Designing a nanobody against the ribonuclease P protein

The target was the protein component of ribonuclease P from Pseudomonadota: MQRLTKHQRIRTRPEYGRVFNQSKKIHSPHFTLLVHWTMQDQPARLGLIISKKAAPKAVDRNRIKRLVRESFRRQKSLKAADYVVVAKPSVKQLTNQQVLTCLQHLWQRI

The starting binder was a nanobody, numbered here sequentially along its chain: QVKLEESGGGLVQAGGSLRLSCAASGSISSIYYMGWFRQAPGKEREFVADIIIDNGSIYYADSVKGRFTIYRDNYKNTVYLQMNSLKPEDTAVYYCNALDLDTEREYWGQGTQVTVSS

Structure prediction before any mutation:
Amino acid sequence: MQRLTKHQRIRTRPEYGRVFNQSKKIHSPHFTLLVHWTMQDQPARLGLIISKKAAPKAVDRNRIKRLVRESFRRQKSLKAADYVVVAKPSVKQLTNQQVLTCLQHLWQRI
Amino acid sequence: QVKLEESGGGLVQAGGSLRLSCAASGSISSIYYMGWFRQAPGKEREFVADIIIDNGSIYYADSVKGRFTIYRDNYKNTVYLQMNSLKPEDTAVYYCNALDLDTEREYWGQGTQVTVSS
């Protein structure tokens, strides 16, 4: 499983806040995708919020984090933006395949 | 639907201490983090510290690390900022800030003035 580089991750709390304040929000039953457009020469970057309300067990939070990172990595033509994925409480009911399918549909709606 | 009320600001001499408080009210069950930003005259608002409500993880700006301590009252929706070894450069309006996941928005208090005289 390949990991995201530091240049592909949103790294600070102010950067997360900026996305929540200035983003296109794409809602789905299990995730919200927030898109904050950046300068076109910047890499696409990923941030994740998976609360205990969404996934009470740490093993489930880690599973969902890995699936979101993998789904992001597979996208070959994302525009320069900061992307934040917020998991909803219904996500804990999903299998790995269901999570990946939901995320693929989100990426297509950008 | 989240209301934040700051208190505890004031005038203090360099080297002194203050404790700021931020009480959250309203629809608070989905607050993910609470924390503090500050804004000095003519400068952009800057991050100071926050705490993730779920797990207690704490983050500090480098400029305040070792001098400021953020902590939460387990029985109240209140976050505190203990500010020690204050410097004139810490003079600013301090704003409480929270992220609510249900509304997917940040909320801000009205600010409390901290003035550190040399």
């Amino acid at each position: 499983m390949q990991r995201l580089t530091k240049h592909q991750r949103i790294r600070t709390r102010p950067e997360y806040g900026r996305v929540f304040n200035q983003s296109k929000k794409i809602h789905s039953p299990h995730f919200t995708l927030l898109v904050h457009w950046t300068m076109q020469d910047q890499p696409a970057r990923l941030g994740l919020i998976i609360s205990k309300k969404a996934a009470p067990k740490a093993v489930d939070r880690n599973r969902i984090k890995r699936l979101v990172r993998e789904s992001f990595r597979r996208q070959k033509s994302l525009k320069a933006a900061d992307y934040v994925v917020v998991a909803k409480p219904s996500v804990k009911q999903l299998t790995n395949q269901q999570v990946l399918t939901c995320l693929q549909h989100l990426w297509q709606r950008i | 639907q989240v209301k934040l009320e700051e208190s505890g600001g004031g005038l203090v001499q360099a080297g002194g201490s203050l404790r700021l408080s931020c009480a959250a009210s309203g629809s608070i069950s989905s607050i993910y983090y609470m924390g503090w930003f500050r804004q000095a005259p003519g400068k952009e608002r800057e991050f100071v510290a926050d705490i993730i409500i779920d797990n207690g993880s704490i983050y500090y700006a480098d400029s305040v690390k070792g001098r400021f301590t953020i902590y939460r009252d387990n029985y109240k929706n209140t976050v505190y900022l203990q500010m020690n070894s204050l410097k004139p450069e810490d003079t600013a309006v301090y704003y409480c800030n929270a992220l609510d996941l249900d509304t997917e928005r940040e909320y801000w208090g009205q600010g409390t003035q901290v003035t550190v005289s040399s």

The site on the target comprised helical residues (Arg13, Pro14, Tyr16, Gly17, Phe20, Asn21), strand residues (Lys25, His27, Thr32, Leu34, Ile49, Val86) and a loop (Ser51, Lys52, Lys53). All structures and binding outcomes here were computed, not measured. The starting nanobody served as the current lead until a design outperformed it.

The first design introduced Tyr32Asp/Tyr59Arg/Glu104Leu, and predicted affinity fell sharply. The binder's Tyr32 (CDR1) had packed against target Ile49 and Ser51, and its Tyr59 (CDR2) against Arg13. Its Glu104 (CDR3) had touched target Phe20 and hydrogen-bonded to Lys25 and Thr32. The variant could not be placed reliably, and no single change could be blamed.

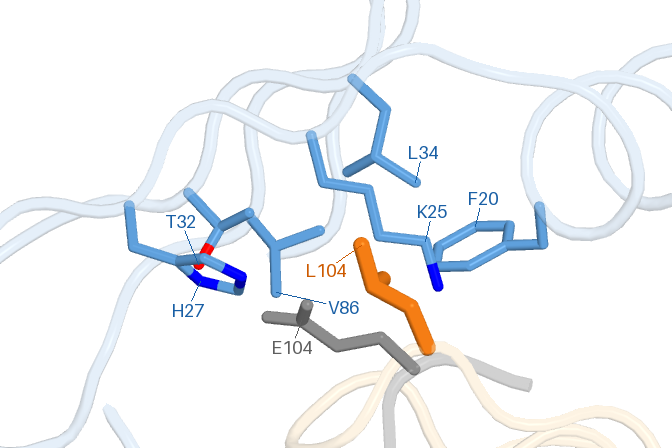
Glu104Leu is overlaid on the earlier pose near target Phe20, Lys25 and Thr32, with the old side chain gray, the new one orange and target residues blue. Throughout, dashed lines are the polar contacts of just the one model drawn; only those that persist from model to model count as bonds in the text.

Asp54Phe, in CDR2, greatly hindered predicted binding. The aspartate had rested against target Lys52, with hydrogen bonds involving both backbones. No dependable pose emerged, perhaps because a bulky ring could not replace a small polar group there.

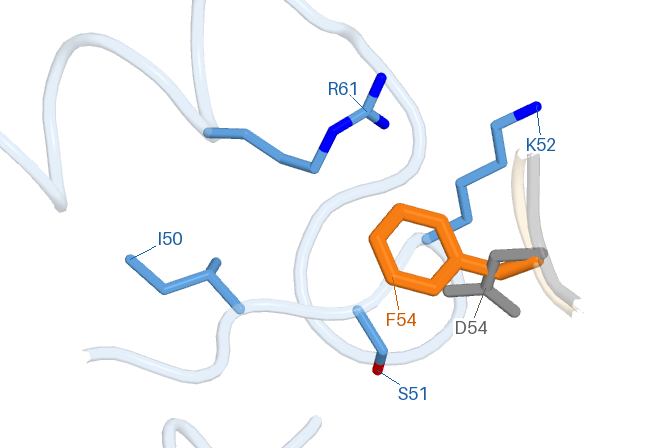
Asp54Phe is overlaid on the earlier pose near target Ser51, Lys52 and Arg61.

With Asp50Tyr/Asp54Ser/Tyr59Ile, all in CDR2, the modelled complex seemed far more loosely bound. The binder's Asp50 had formed a salt bridge with target Arg13, while Tyr59 lay against that arginine and Asp54 held target Lys52. Removing two acids from a basic surface may have contributed, though the new arrangement was uncertain.

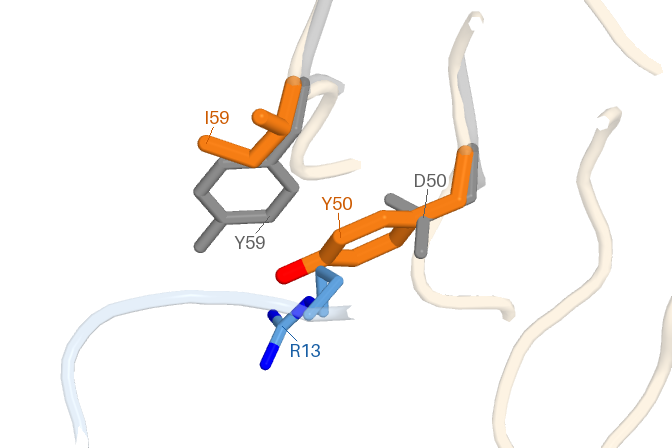
Asp50Tyr and Tyr59Ile are overlaid on the earlier pose beside target Arg13.

The binder was next modified through Glu104Gln, and its predicted affinity dropped steeply. Glutamine kept the length of glutamate and could in principle still hydrogen-bond to target Thr32, yet the binder found no convincing position. The contacts did not explain so large a loss.

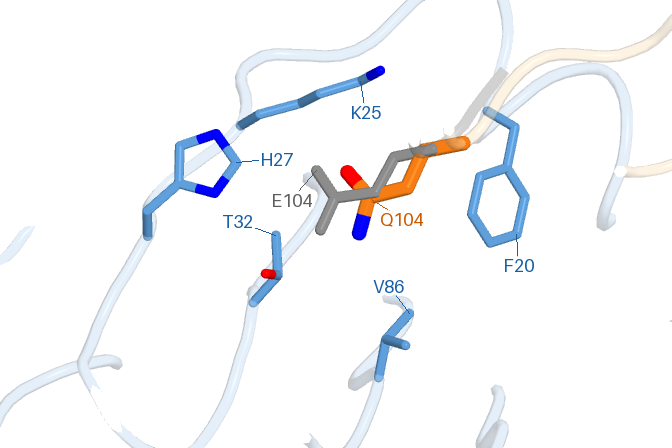
Glu104Gln is shown with target Phe20, Lys25 and Thr32.

For this binder, Tyr32Gln was a major hindrance to computed binding. A flexible amide replaced the ring that had covered target Ile49 and Ser51, and the pose became doubtful. That patch plausibly preferred a broad aromatic face.

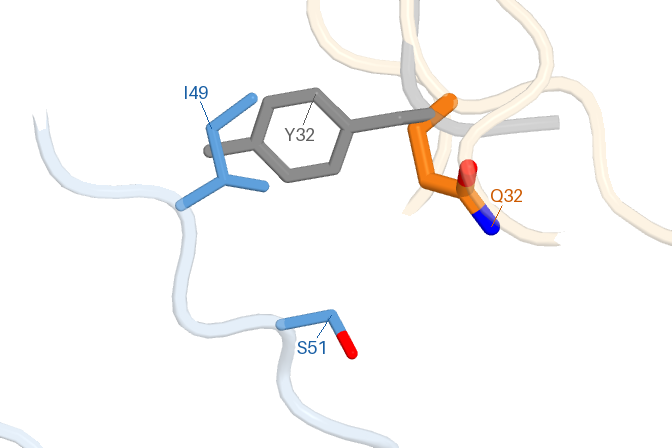
Tyr32Gln is shown with target Ile49 and Ser51.

With Tyr33His, in CDR1, the predicted complex seemed looser. Tyrosine had packed against target Arg13, whereas the histidine variant had no trustworthy placement. Histidine may have offered the arginine less surface without supplying a complementary charge.

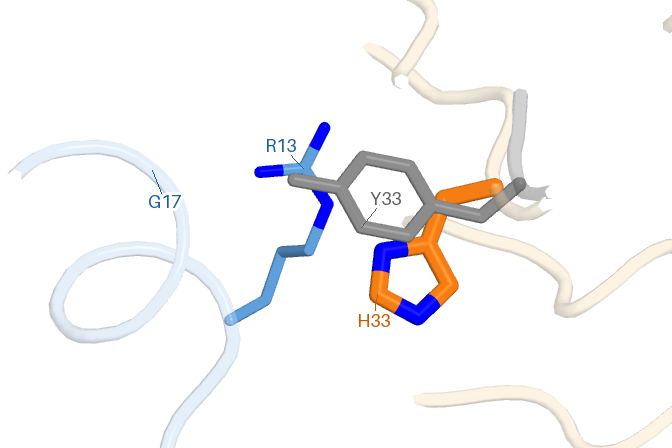
Tyr33His is shown with target Arg13 and Gly17.

Asp54Ile/Asn55Arg/Glu106Pro came next, and expected affinity fell a long way, leaving the pose unresolved. The binder's Asn55 (CDR2) had made no lasting contact, but its Asp54 had held target Lys52, and its Glu106 (CDR3) had touched target Gly17 and hydrogen-bonded to Asn21. Lost polar contacts, added positive charge or proline's rigid backbone could each have mattered.

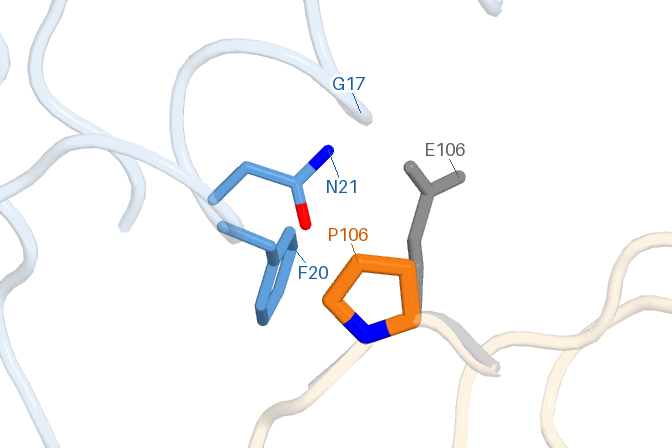
Glu106Pro is overlaid on the earlier pose near target Gly17, Phe20 and Asn21.

Tyr33Asn/Leu99Tyr/Leu101Phe badly hindered modelled binding. The binder's Tyr33 had met target Arg13, and its CDR3 leucines 99 and 101 had met target Phe20 and Ile49, respectively. Larger rings might have crowded these hydrophobic contacts, but without a reliable structure or separate changes this remained a guess.

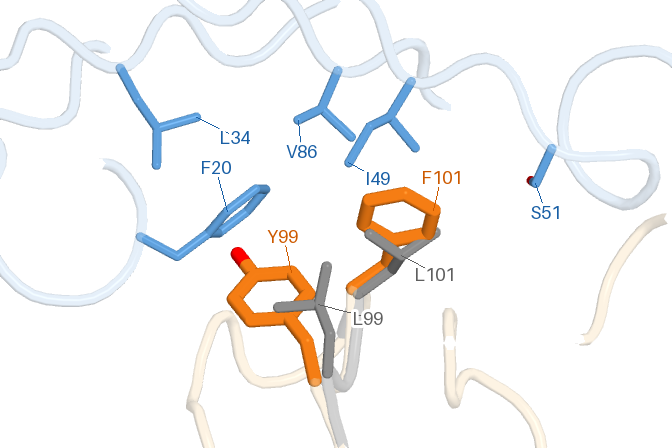
Leu99Tyr and Leu101Phe are overlaid on the earlier pose near target Phe20, Leu34 and Ile49.

With Leu101Ile, the computed complex seemed less tightly bound, and its geometry was unclear. Isoleucine is as large and oily as leucine but branches closer to the backbone, so packing against target Ile49 probably depended on shape.

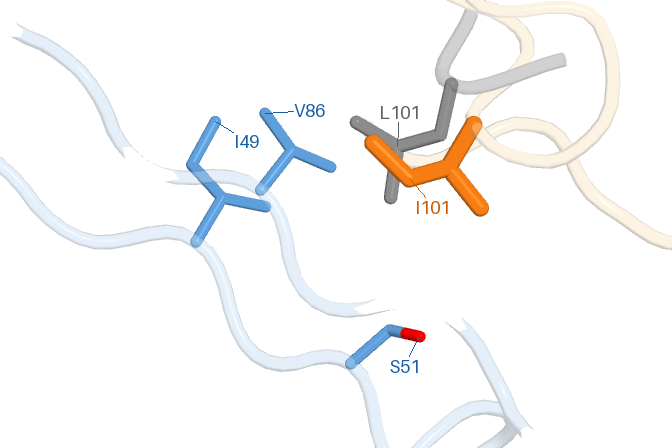
Leu101Ile is shown with target Ile49, Ser51 and Val86.

When the binder received Glu104Asn, predicted affinity fell heavily. A shorter amide replaced the glutamate beside target Phe20, Lys25 and Thr32, and no credible pose resulted. As with glutamine, a neutral polar group seemed a poor substitute in the starting nanobody.

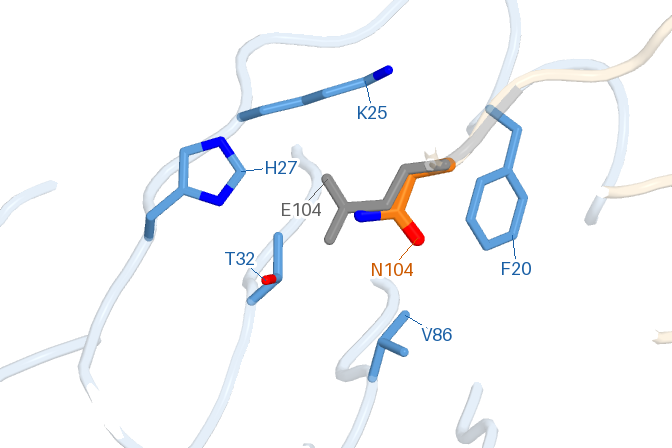
Glu104Asn is shown with target Phe20, Lys25 and Thr32.

Tyr33Asp/Ala98Val/Glu106Gln greatly helped predicted binding and became the current lead. Where the binder's Tyr33 had only packed against target Arg13, Asp33 formed a salt bridge. Its Gln106 stayed against target Gly17, exchanging the hydrogen bond to Asn21 for bonds to Arg13 and the Gly17 backbone. Its Val98 (CDR3) just grazed that arginine, where alanine had made no regular contact.

Elsewhere, the binder's Asn97 hydrogen-bonded to target Arg13, Leu99 packed against it, and framework Phe37 reached target Pro14. Contacts lapsed between binder Ser30 and target Lys53, binder Tyr32 and target Ser51, and binder Ile52 and target Arg13. Surrounding the arginine with charged and polar partners likely drove the gain, although no change was tested alone.

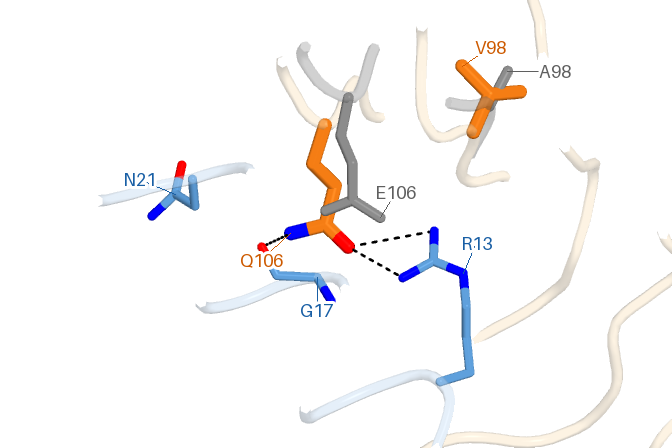
Glu106Gln and Ala98Val are shown with target Arg13, Gly17 and Asn21.

With Ser30Gly added in CDR1, the modelled complex seemed more tightly bound, and this design became the current lead. Neither serine nor glycine held a persistent target contact here, so contacts did not explain the gain. Glycine may have let the loop settle more comfortably.

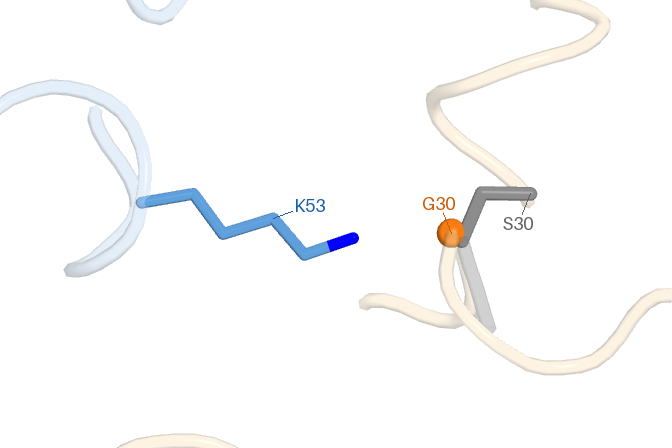
Ser30Gly is shown with target Lys53.

The current lead was then modified through Tyr32Met, and predicted affinity fell sharply. Tyrosine had still been packing against target Ile49, and with methionine the pose became unreliable. Since methionine is also hydrophobic, the result suggested that the ring's shape mattered.

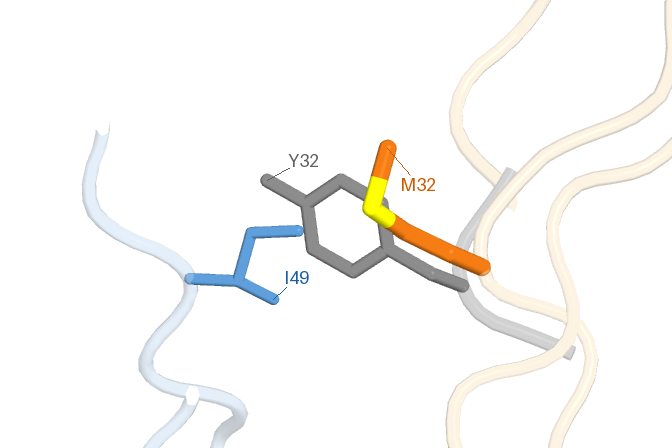
Tyr32Met is shown with target Ile49.

Asp54Gln/Leu99Tyr/Glu104Tyr strongly hindered computed binding. In the current lead, binder Asp54 had held target Lys52, Leu99 had packed on target Arg13 and Phe20, and Glu104 had engaged target Lys25 and Thr32. All three replacements were larger, so crowding was possible, but no clear pose was available to confirm it.

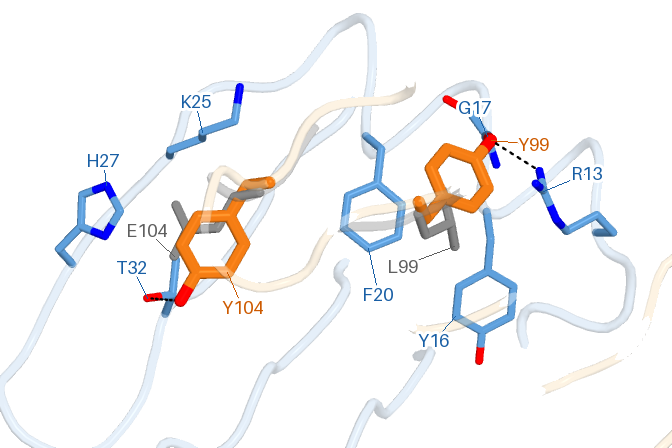
Glu104Tyr and Leu99Tyr are shown with target Arg13, Phe20, Lys25 and Thr32.

With Glu104Asp, the predicted complex seemed about as tightly bound, and the current lead stayed. Aspartate kept the backbone hydrogen bond to target Lys25 and both the hydrogen bond and packing with Thr32. It no longer packed against Lys25, and binder Phe37 lost a contact with target Arg13. Glutamate's extra length was apparently dispensable.

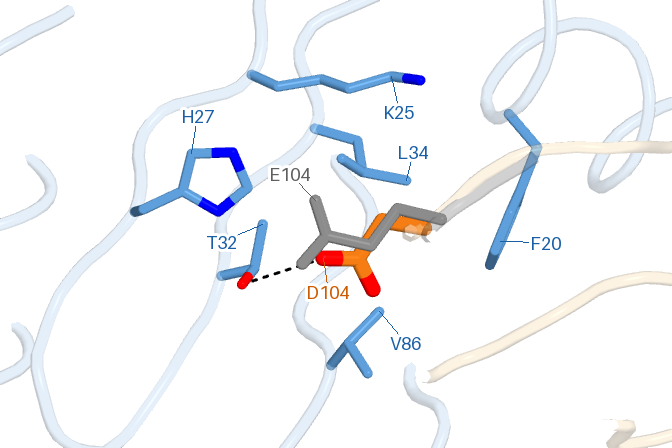
Glu104Asp is shown with target Lys25, His27 and Thr32.

The binder was modified through Glu104Leu alone, and its predicted affinity rose, making this the current lead. Leucine gave up the hydrogen bonds to target Lys25 and Thr32 but packed against both and reached Val86, while binder Phe37 again lost touch with target Arg13. Hydrophobic packing evidently could outweigh those polar contacts. The same change had appeared in the first design, whose loss may therefore have come from its other changes or the different background.

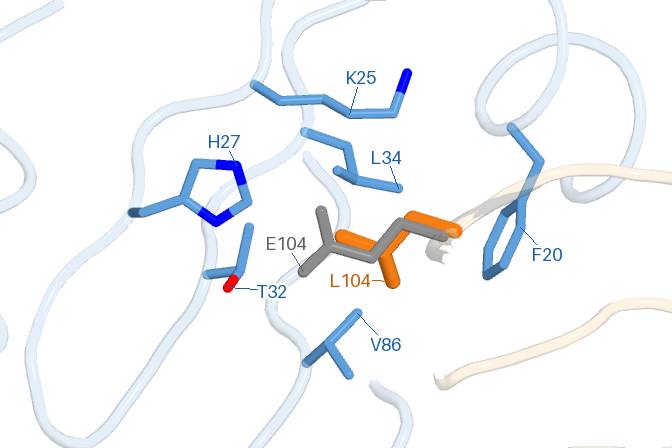
Glu104Leu is shown with target Lys25, Thr32 and Val86.

The best design overall carried Ser30Gly/Tyr33Asp/Ala98Val/Glu104Leu/Glu106Gln and was predicted, with a confidently modelled interface, to bind far better than the start: QVKLEESGGGLVQAGGSLRLSCAASGSISGIYDMGWFRQAPGKEREFVADIIIDNGSIYYADSVKGRFTIYRDNYKNTVYLQMNSLKPEDTAVYYCNVLDLDTLRQYWGQGTQVTVSS

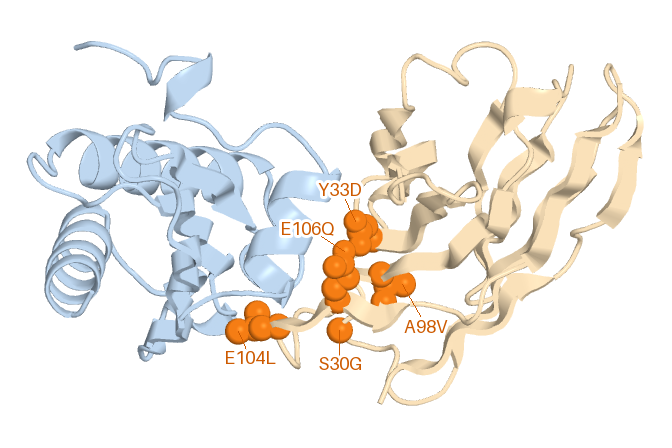
The whole final complex is shown with the target pale blue, the binder pale orange and side chains that differ from the start as orange spheres.

Taken together, the predictions favored a binder that surrounded target Arg13 with an acid at position 33, hydrogen-bonding amides at 97 and 106, and packing from Phe47, Asp50 and Leu99. They favored framework phenylalanines 37 and 47 against target Pro14, and Asp54 against target Lys52, although only one change at 54 was tested alone. Binder Tyr32 and leucines 99 and 101 suited the hydrophobic surface of target Ile49 and Phe20. Leucine at 104 did best beside target Thr32 and Val86, with acids tolerated, and glycine was preferred at binder position 30.

The predictions argued against replacing the binder's Tyr32 or Asp54, against isoleucine at 101 and, at least in the starting background, against histidine at 33 or amides at 104. Larger aromatic residues in CDR3 also appeared unfavorable, though they were only tried alongside other changes.